The binder covers a mostly helical face of its target, an HxlR family DNA-binding transcriptional regulator from Pseudomonadota. Nonpolar side chains lie along these helices, with polar and charged residues around them. The binder is a 67-residue minibinder.

Target sequence: MPTNSHSVLHCQGEHDHAAQTSCSLGKVIDRLADKWAIMAIAQLSDGSLRFNELMRRLPGVSHRMLTLTVRALERDGIVLRTASHSGPAKVDYTLTELGISLLGPLGHLARWADARQDDIVAARASYDQAETARKETQARQHRL

Starting binder: SEREREAERLHREAVRRAREEFGEEGAEILRRIWANPRVRRYLIAEGLEGLPERLLDMARLVLAFRQ

The predicted pose of the binder on its target:
Amino acid sequence: MPTNSHSVLHCQGEHDHAAQTSCSLGKVIDRLADKWAIMAIAQLSDGSLRFNELMRRLPGVSHRMLTLTVRALERDGIVLRTASHSGPAKVDYTLTELGISLLGPLGHLARWADARQDDIVAARASYDQAETARKETQARQHRL
Amino acid sequence: SEREREAERLHREAVRRAREEFGEEGAEILRRIWANPRVRRYLIAEGLEGLPERLLDMARLVLAFRQ
Repeated sequence: MPTNSHSVLHCQGEHDHAAQTSCSLGKVIDRLADKWAIMAIAQLSDGSLRFNELMRRLPGVSHRMLTLTVRALERDGIVLRTASHSGPAKVDYTLTELGISLLGPLGHLARWADARQDDIVAARASYDQAETARKETQARQHRL
Repeated sequence: SEREREAERLHREAVRRAREEFGEEGAEILRRIWANPRVRRYLIAEGLEGLPERLLDMARLVLAFRQ
């Protein structure tokens, strides 16, 4: 050891080999920074869905945004797109083994968020209160 | 198999706990997830230790993004 958790958090420089960036954590962060990607993975956990079925489970997503999201997930090997048996113009999206393996880590993150929700709410309220006071002070100063 | 029977028992426990914590929607989510044979096989292969907790985490994840 330390050949477990330290290894997965270690980001080699972009020139560690063949002048290529090699950072597994960085690649995961790139994908998970897209909230629609995380939400799509979650909604596919119970089986395959057609595009429009997936879109209905993601309130607020546009057709264009979901198209980009599922193509990125397919490119990363997280989602598989297959022709539906109900017709060649209809496709199903499902999680690959790699996609399924993300449900655990994402579920852990959801547990953290649920457990710390009050802390986050309190911090936001404190920030907003301080920001309002700062703006009122600036407004008073400019009136003069 | 014995492993599969134990997994079914642990899944039923998780469904019961999800109903208590998240209501019937949570219970239904876990029933649908378990019906997915790819996810079920993955979860069993990963190991039965802590399986109900992992299932509850998955229900929590799904619920977090529905509203």

Every structure and every shift in binding described here comes from computation, not experiment. Each mutant is built on and compared with the reference, the best design so far.

Once p.Leu61Met is introduced, the predicted interaction weakens. In the binder's fourth helix, Leu61 rests against target Ala42, Leu106 and Ala110. Methionine may fill that nonpolar space less snugly, but the mutant has no reliable pose to confirm this.

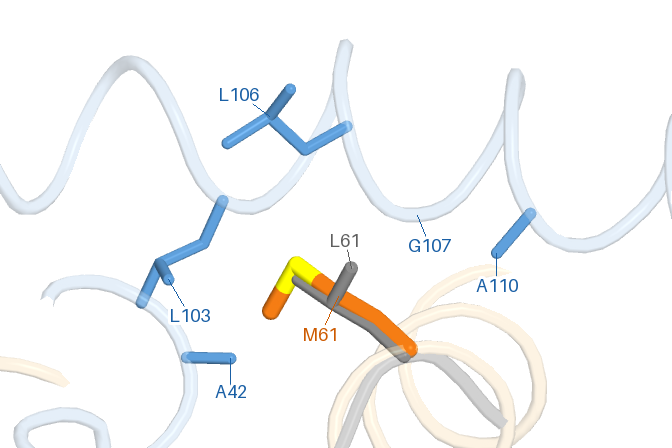
Binder p.Leu61Met near target Ala42, Leu106 and Ala110, with the old side chain gray, the new one orange and target residues blue. Throughout, dashed lines are the polar contacts of just the one model drawn; the text goes by what most predictions agree on, which may be fewer bonds.

With p.Arg66Asn, predicted affinity improves. Near the binder's C-terminus, Arg66 sits close to target Arg57, whereas the neutral asparagine hydrogen-bonds to target Gln43. Trading repulsion for a polar partner probably helps, although binder Ile33 loses touch with target Asp46. This mutant becomes the reference.

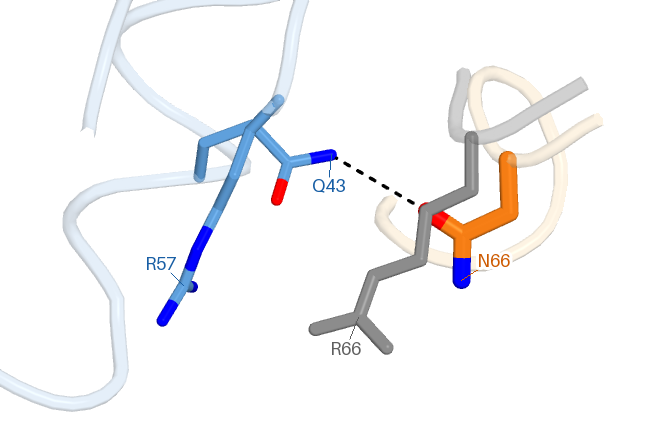
Binder p.Arg66Asn with target Gln43 and Arg57.

The p.Arg32Pro mutant underperforms the reference in the model. Arg32, in the binder's second helix, forms a salt bridge with target Asp46. Proline keeps the contact but cannot pair with the charge, and it may also strain the helix.

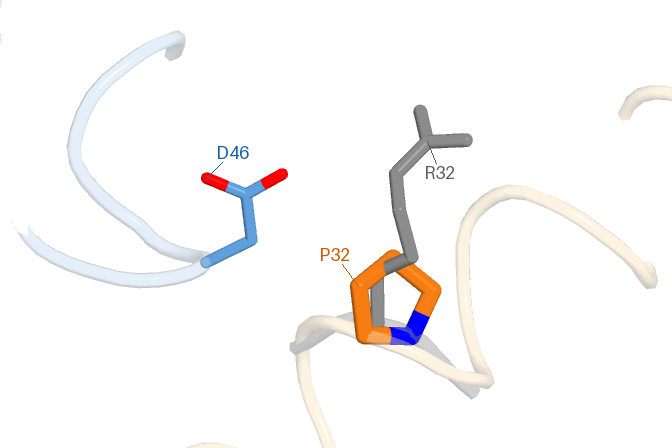
Binder p.Arg32Pro beside target Asp46.

Our model suggests that p.Ile33Asp with p.Asp57Arg greatly hinders recognition of the target. In the reference, binder Ile33 leans on target Ser45, and binder Asp57 forms a salt bridge with target Arg111. Each mutation could bring like charges together, near target Asp46 and Arg111 respectively. Without a dependable pose or separate mutants, both explanations remain guesses.

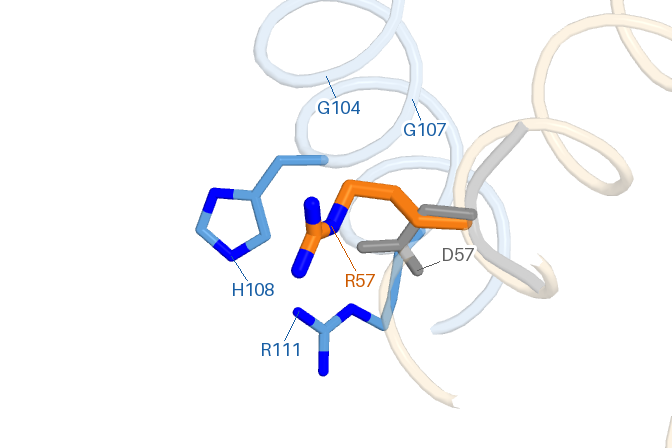
Binder p.Asp57Arg, overlaid on the earlier design's pose, near target Gly107, His108 and Arg111.

Swapping in p.Arg60Ala and p.Leu61Phe is expected to make a much stronger binder. Alanine still touches target Arg111 but removes the positive charge beside it, and binder Glu21 gains a salt bridge to that arginine. Phenylalanine keeps leucine's contacts with target Ala42 and Leu106 and also reaches Ile38, Ile41 and Leu103. Charge relief and fuller packing may both contribute, and the pair is carried forward in the new reference.

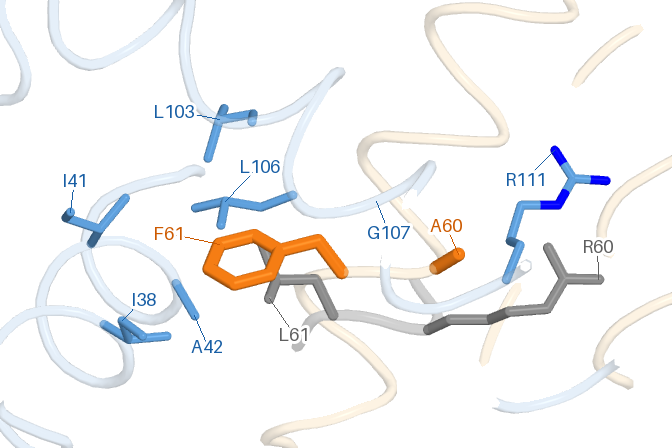
Binder p.Arg60Ala and p.Leu61Phe with target Ile38, Ile41, Ala42, Leu103, Leu106 and Arg111.

When p.Val62Ile and p.Phe65Leu go in together, the modelled interaction weakens sharply. Binder Val62 only grazes target Ala42 and Ser45, while isoleucine settles against Ser45. Leucine retains Phe65's contacts with target Ile38 and Met39 and adds Ala42. These contacts do not explain the loss, and neither mutation can be singled out.

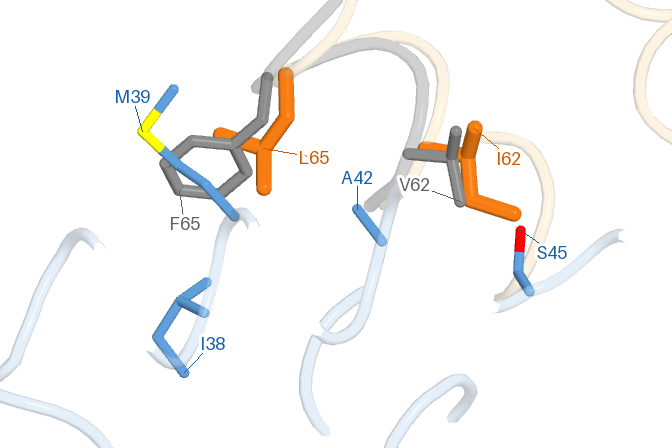
Binder p.Val62Ile and p.Phe65Leu with target Ile38, Met39, Ala42 and Ser45.

For p.Ala35Ser, predicted affinity is about the same. Ala35, in the binder's second helix, has no consistent partner, and serine merely brushes target Asp46. The position seems peripheral, and the reference keeps alanine.

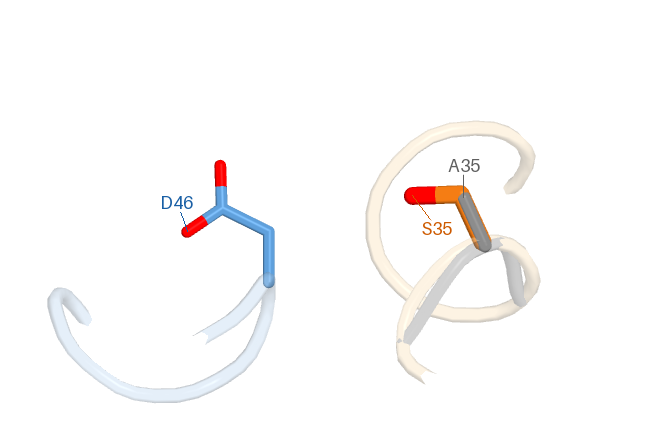
Binder p.Ala35Ser near target Asp46.

The p.Asn36Ser mutant falls far below the reference in the prediction. From a binder loop, Asn36 hydrogen-bonds to the backbone of target Ser45 and lies against Asp46. Serine keeps only the Asp46 contact, perhaps because it is too short to make the bond. A new hydrogen bond from binder Asp57 to target His108 does not compensate.

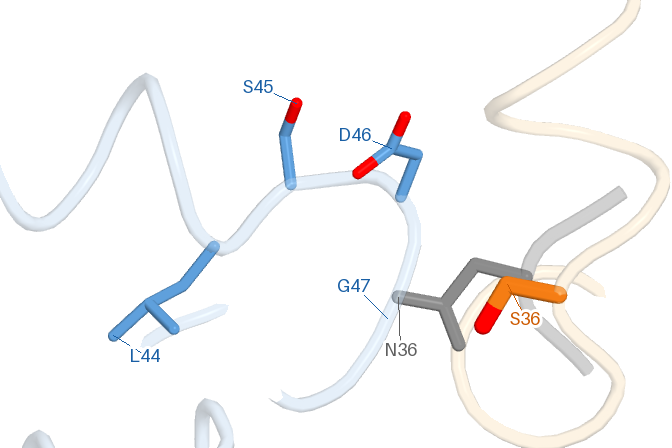
Binder p.Asn36Ser with target Ser45, Asp46 and Gly47.

The model indicates that p.Arg32His with p.Arg38Trp strongly impairs recognition. Histidine, mostly uncharged at neutral pH, touches target Asp46 without the salt bridge, as proline does. In the binder's third helix, Arg38 rests on target Thr94, whereas tryptophan leaves that strand and scarcely meets target Ile100. Either loss could matter.

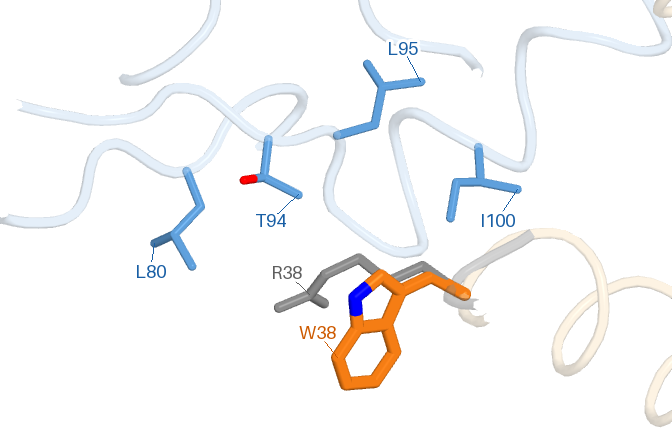
Binder p.Arg38Trp with target Thr94, Leu95 and Ile100.

Substituting p.Ala60Trp is expected to leave a weaker binder. Alanine simply touches target Arg111. Tryptophan adds packing against target Ala110 and Asp114 and a hydrogen bond to the Ala110 backbone. Those gains do not account for the result, though a bulky ring may be hard to accommodate at this charged edge.

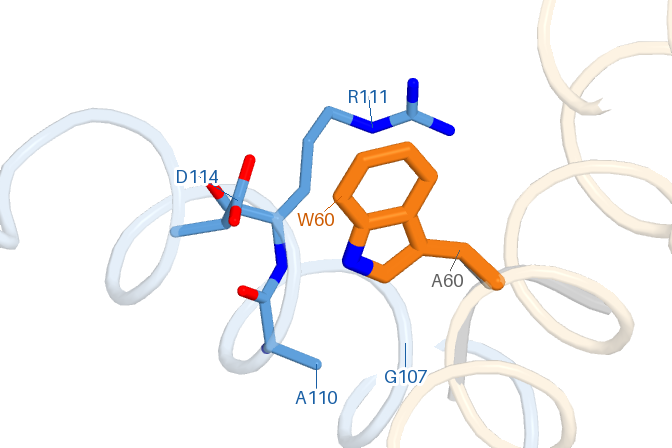
Binder p.Ala60Trp with target Ala110, Arg111 and Asp114.

Once p.Ala64Arg and p.Phe65Tyr are introduced, the computed interaction weakens. Binder Ala64 has no regular contact, but arginine reaches the backbone of target Ala110 and forms a salt bridge with Asp114. Tyrosine stays on target Ile38 and Met39, adds Ala42, and hydrogen-bonds through its backbone to Gln43. The contacts look favorable, so the cause is unresolved.

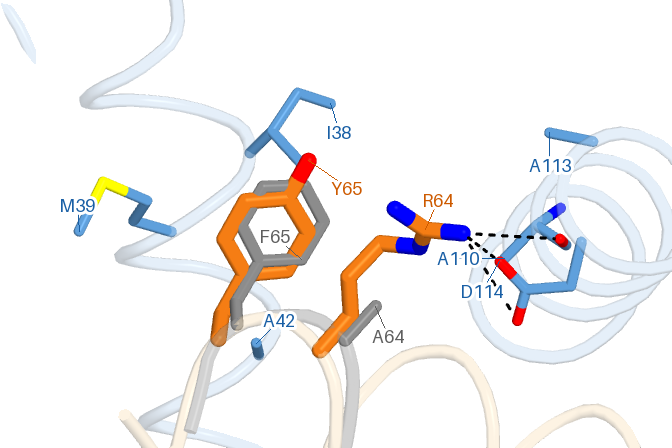
Binder p.Ala64Arg and p.Phe65Tyr with target Ile38, Met39, Ala42, Ala110 and Asp114.

With p.Asn36Gln and p.Phe61Tyr, predicted affinity drops steeply. Glutamine preserves the bond to the backbone of target Ser45 and adds one to Gly47. Tyrosine keeps phenylalanine's packing and hydrogen-bonds to the backbone of target Ile38 and Ala42. Burying a hydroxyl may cost more than those bonds repay, or the longer glutamine may shift the binder's loop; the pair cannot distinguish these possibilities.

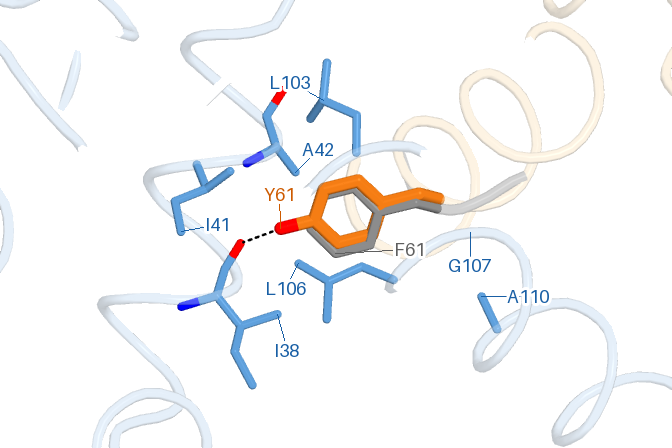
Binder p.Phe61Tyr among target Ile38, Ile41, Ala42, Leu103 and Leu106.

The p.Met58Leu mutant is computed to perform far worse than the reference. Both side chains lie on target Leu103 from the binder's fourth helix. Elsewhere, however, binder Arg32 stops packing against target Asp46, and binder Tyr42 loses target Glu97. Branched leucine may seat the binder differently from slender methionine.

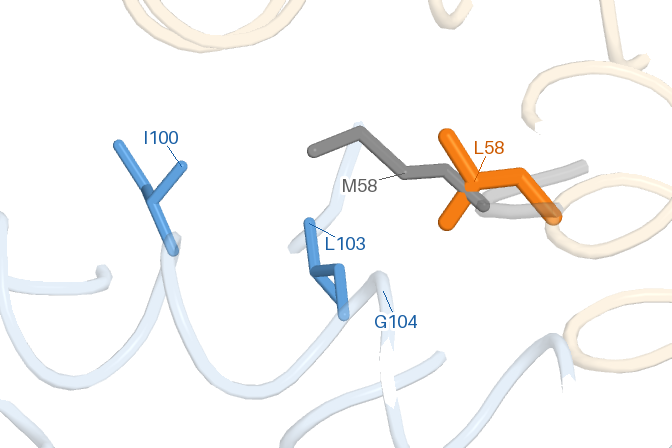
Binder p.Met58Leu with target Ile100, Leu103 and Gly104.

Our model suggests that p.Ala60Gln hinders recognition. Glutamine keeps alanine's contact with target Arg111 and adds a hydrogen bond to it. Since tryptophan also loses here, a small side chain may be preferable, perhaps leaving Arg111 free to pair with binder Glu21 and Asp57.

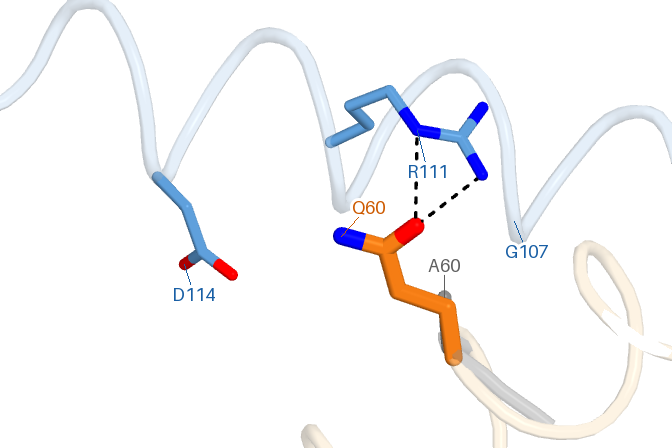
Binder p.Ala60Gln with target Gly107, Arg111 and Asp114.

Swapping in p.Phe65Met is predicted to give a stronger binder. Methionine keeps phenylalanine's contacts with target Ile38 and Met39 and adds Ala42, which binder Val62 now also packs against. Leucine and tyrosine reach Ala42 too, in unsuccessful double mutants, so the benefit may come from how a flexible, unbranched chain fits. This mutant becomes the reference.

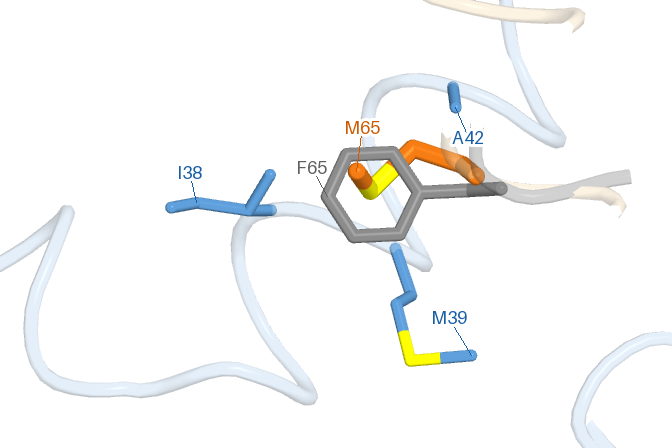
Binder p.Phe65Met with target Ile38, Met39 and Ala42.

Once p.Tyr42Asn is introduced, the predicted interaction weakens greatly. From the binder's third helix, Tyr42 spreads across target Glu97, Ile100 and Ser101. Asparagine reaches only Ile100, suggesting that this patch needs a broader side chain.

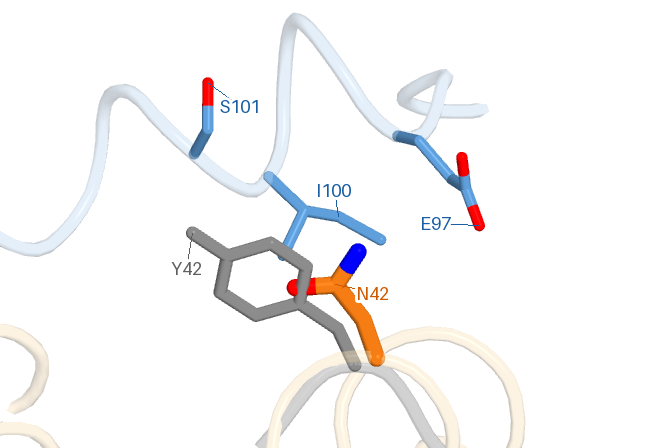
Binder p.Tyr42Asn with target Glu97, Ile100 and Ser101.

For p.Tyr42Phe, predicted affinity is essentially maintained. Phenylalanine covers target Glu97, Ile100 and Ser101 just as tyrosine does, so the ring appears to matter and the hydroxyl to be dispensable. The reference keeps tyrosine.

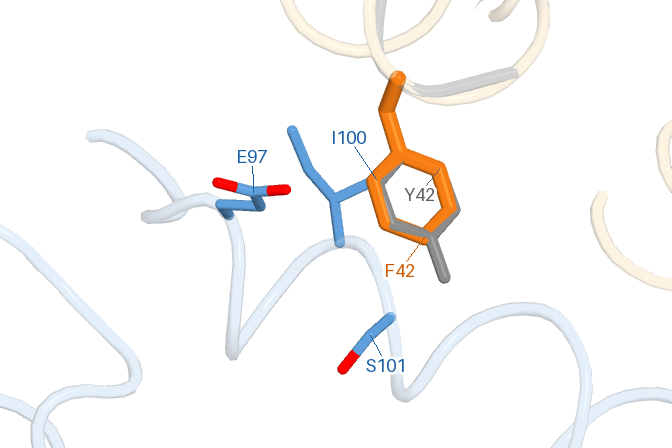
Binder p.Tyr42Phe with target Glu97, Ile100 and Ser101.

The best design overall carries p.Arg60Ala, p.Leu61Phe, p.Phe65Met and p.Arg66Asn. It is predicted to bind far better than the starting design, with a confidently modelled interface.

Final binder: SEREREAERLHREAVRRAREEFGEEGAEILRRIWANPRVRRYLIAEGLEGLPERLLDMAAFVLAMNQ

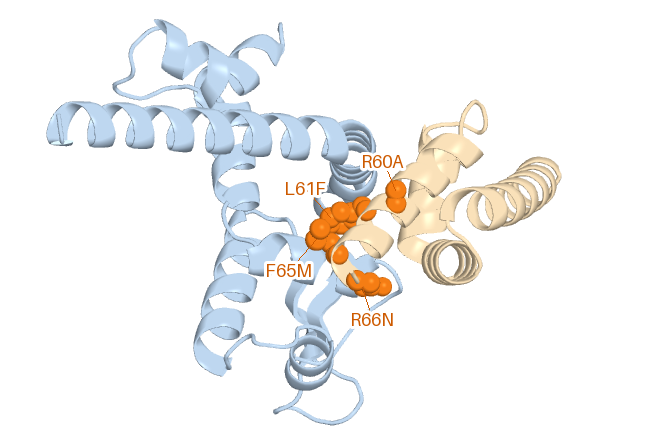
The whole final complex, with the target pale blue, the binder pale orange and side chains that differ from the start as orange spheres.

Against this target, the predictions favor a nonpolar center. Binder Phe61, introduced together with Ala60, sits among target Ile38, Ile41, Ala42, Leu103 and Leu106. Methionines at binder positions 58 and 65 flank it, and an aromatic ring at binder position 42 covers the patch around target Ile100.

At the rim, they favor matched charges and well-placed amides. Binder Arg32 pairs with target Asp46, and binder Glu21 and Asp57 pair with target Arg111, beside a small residue at binder position 60. Binder Asn36 bonds to the backbone of target Ser45, and binder Asn66 to target Gln43.

The predictions discourage positive charge near target Arg57 and, less certainly, Arg111. They also disfavor leucine at binder position 58, bulk at 60, and shortening the side chains at 36 or 42. Extra hydrogen bonds alone are a poor guide, since several mutants gain them and are still predicted to bind less well.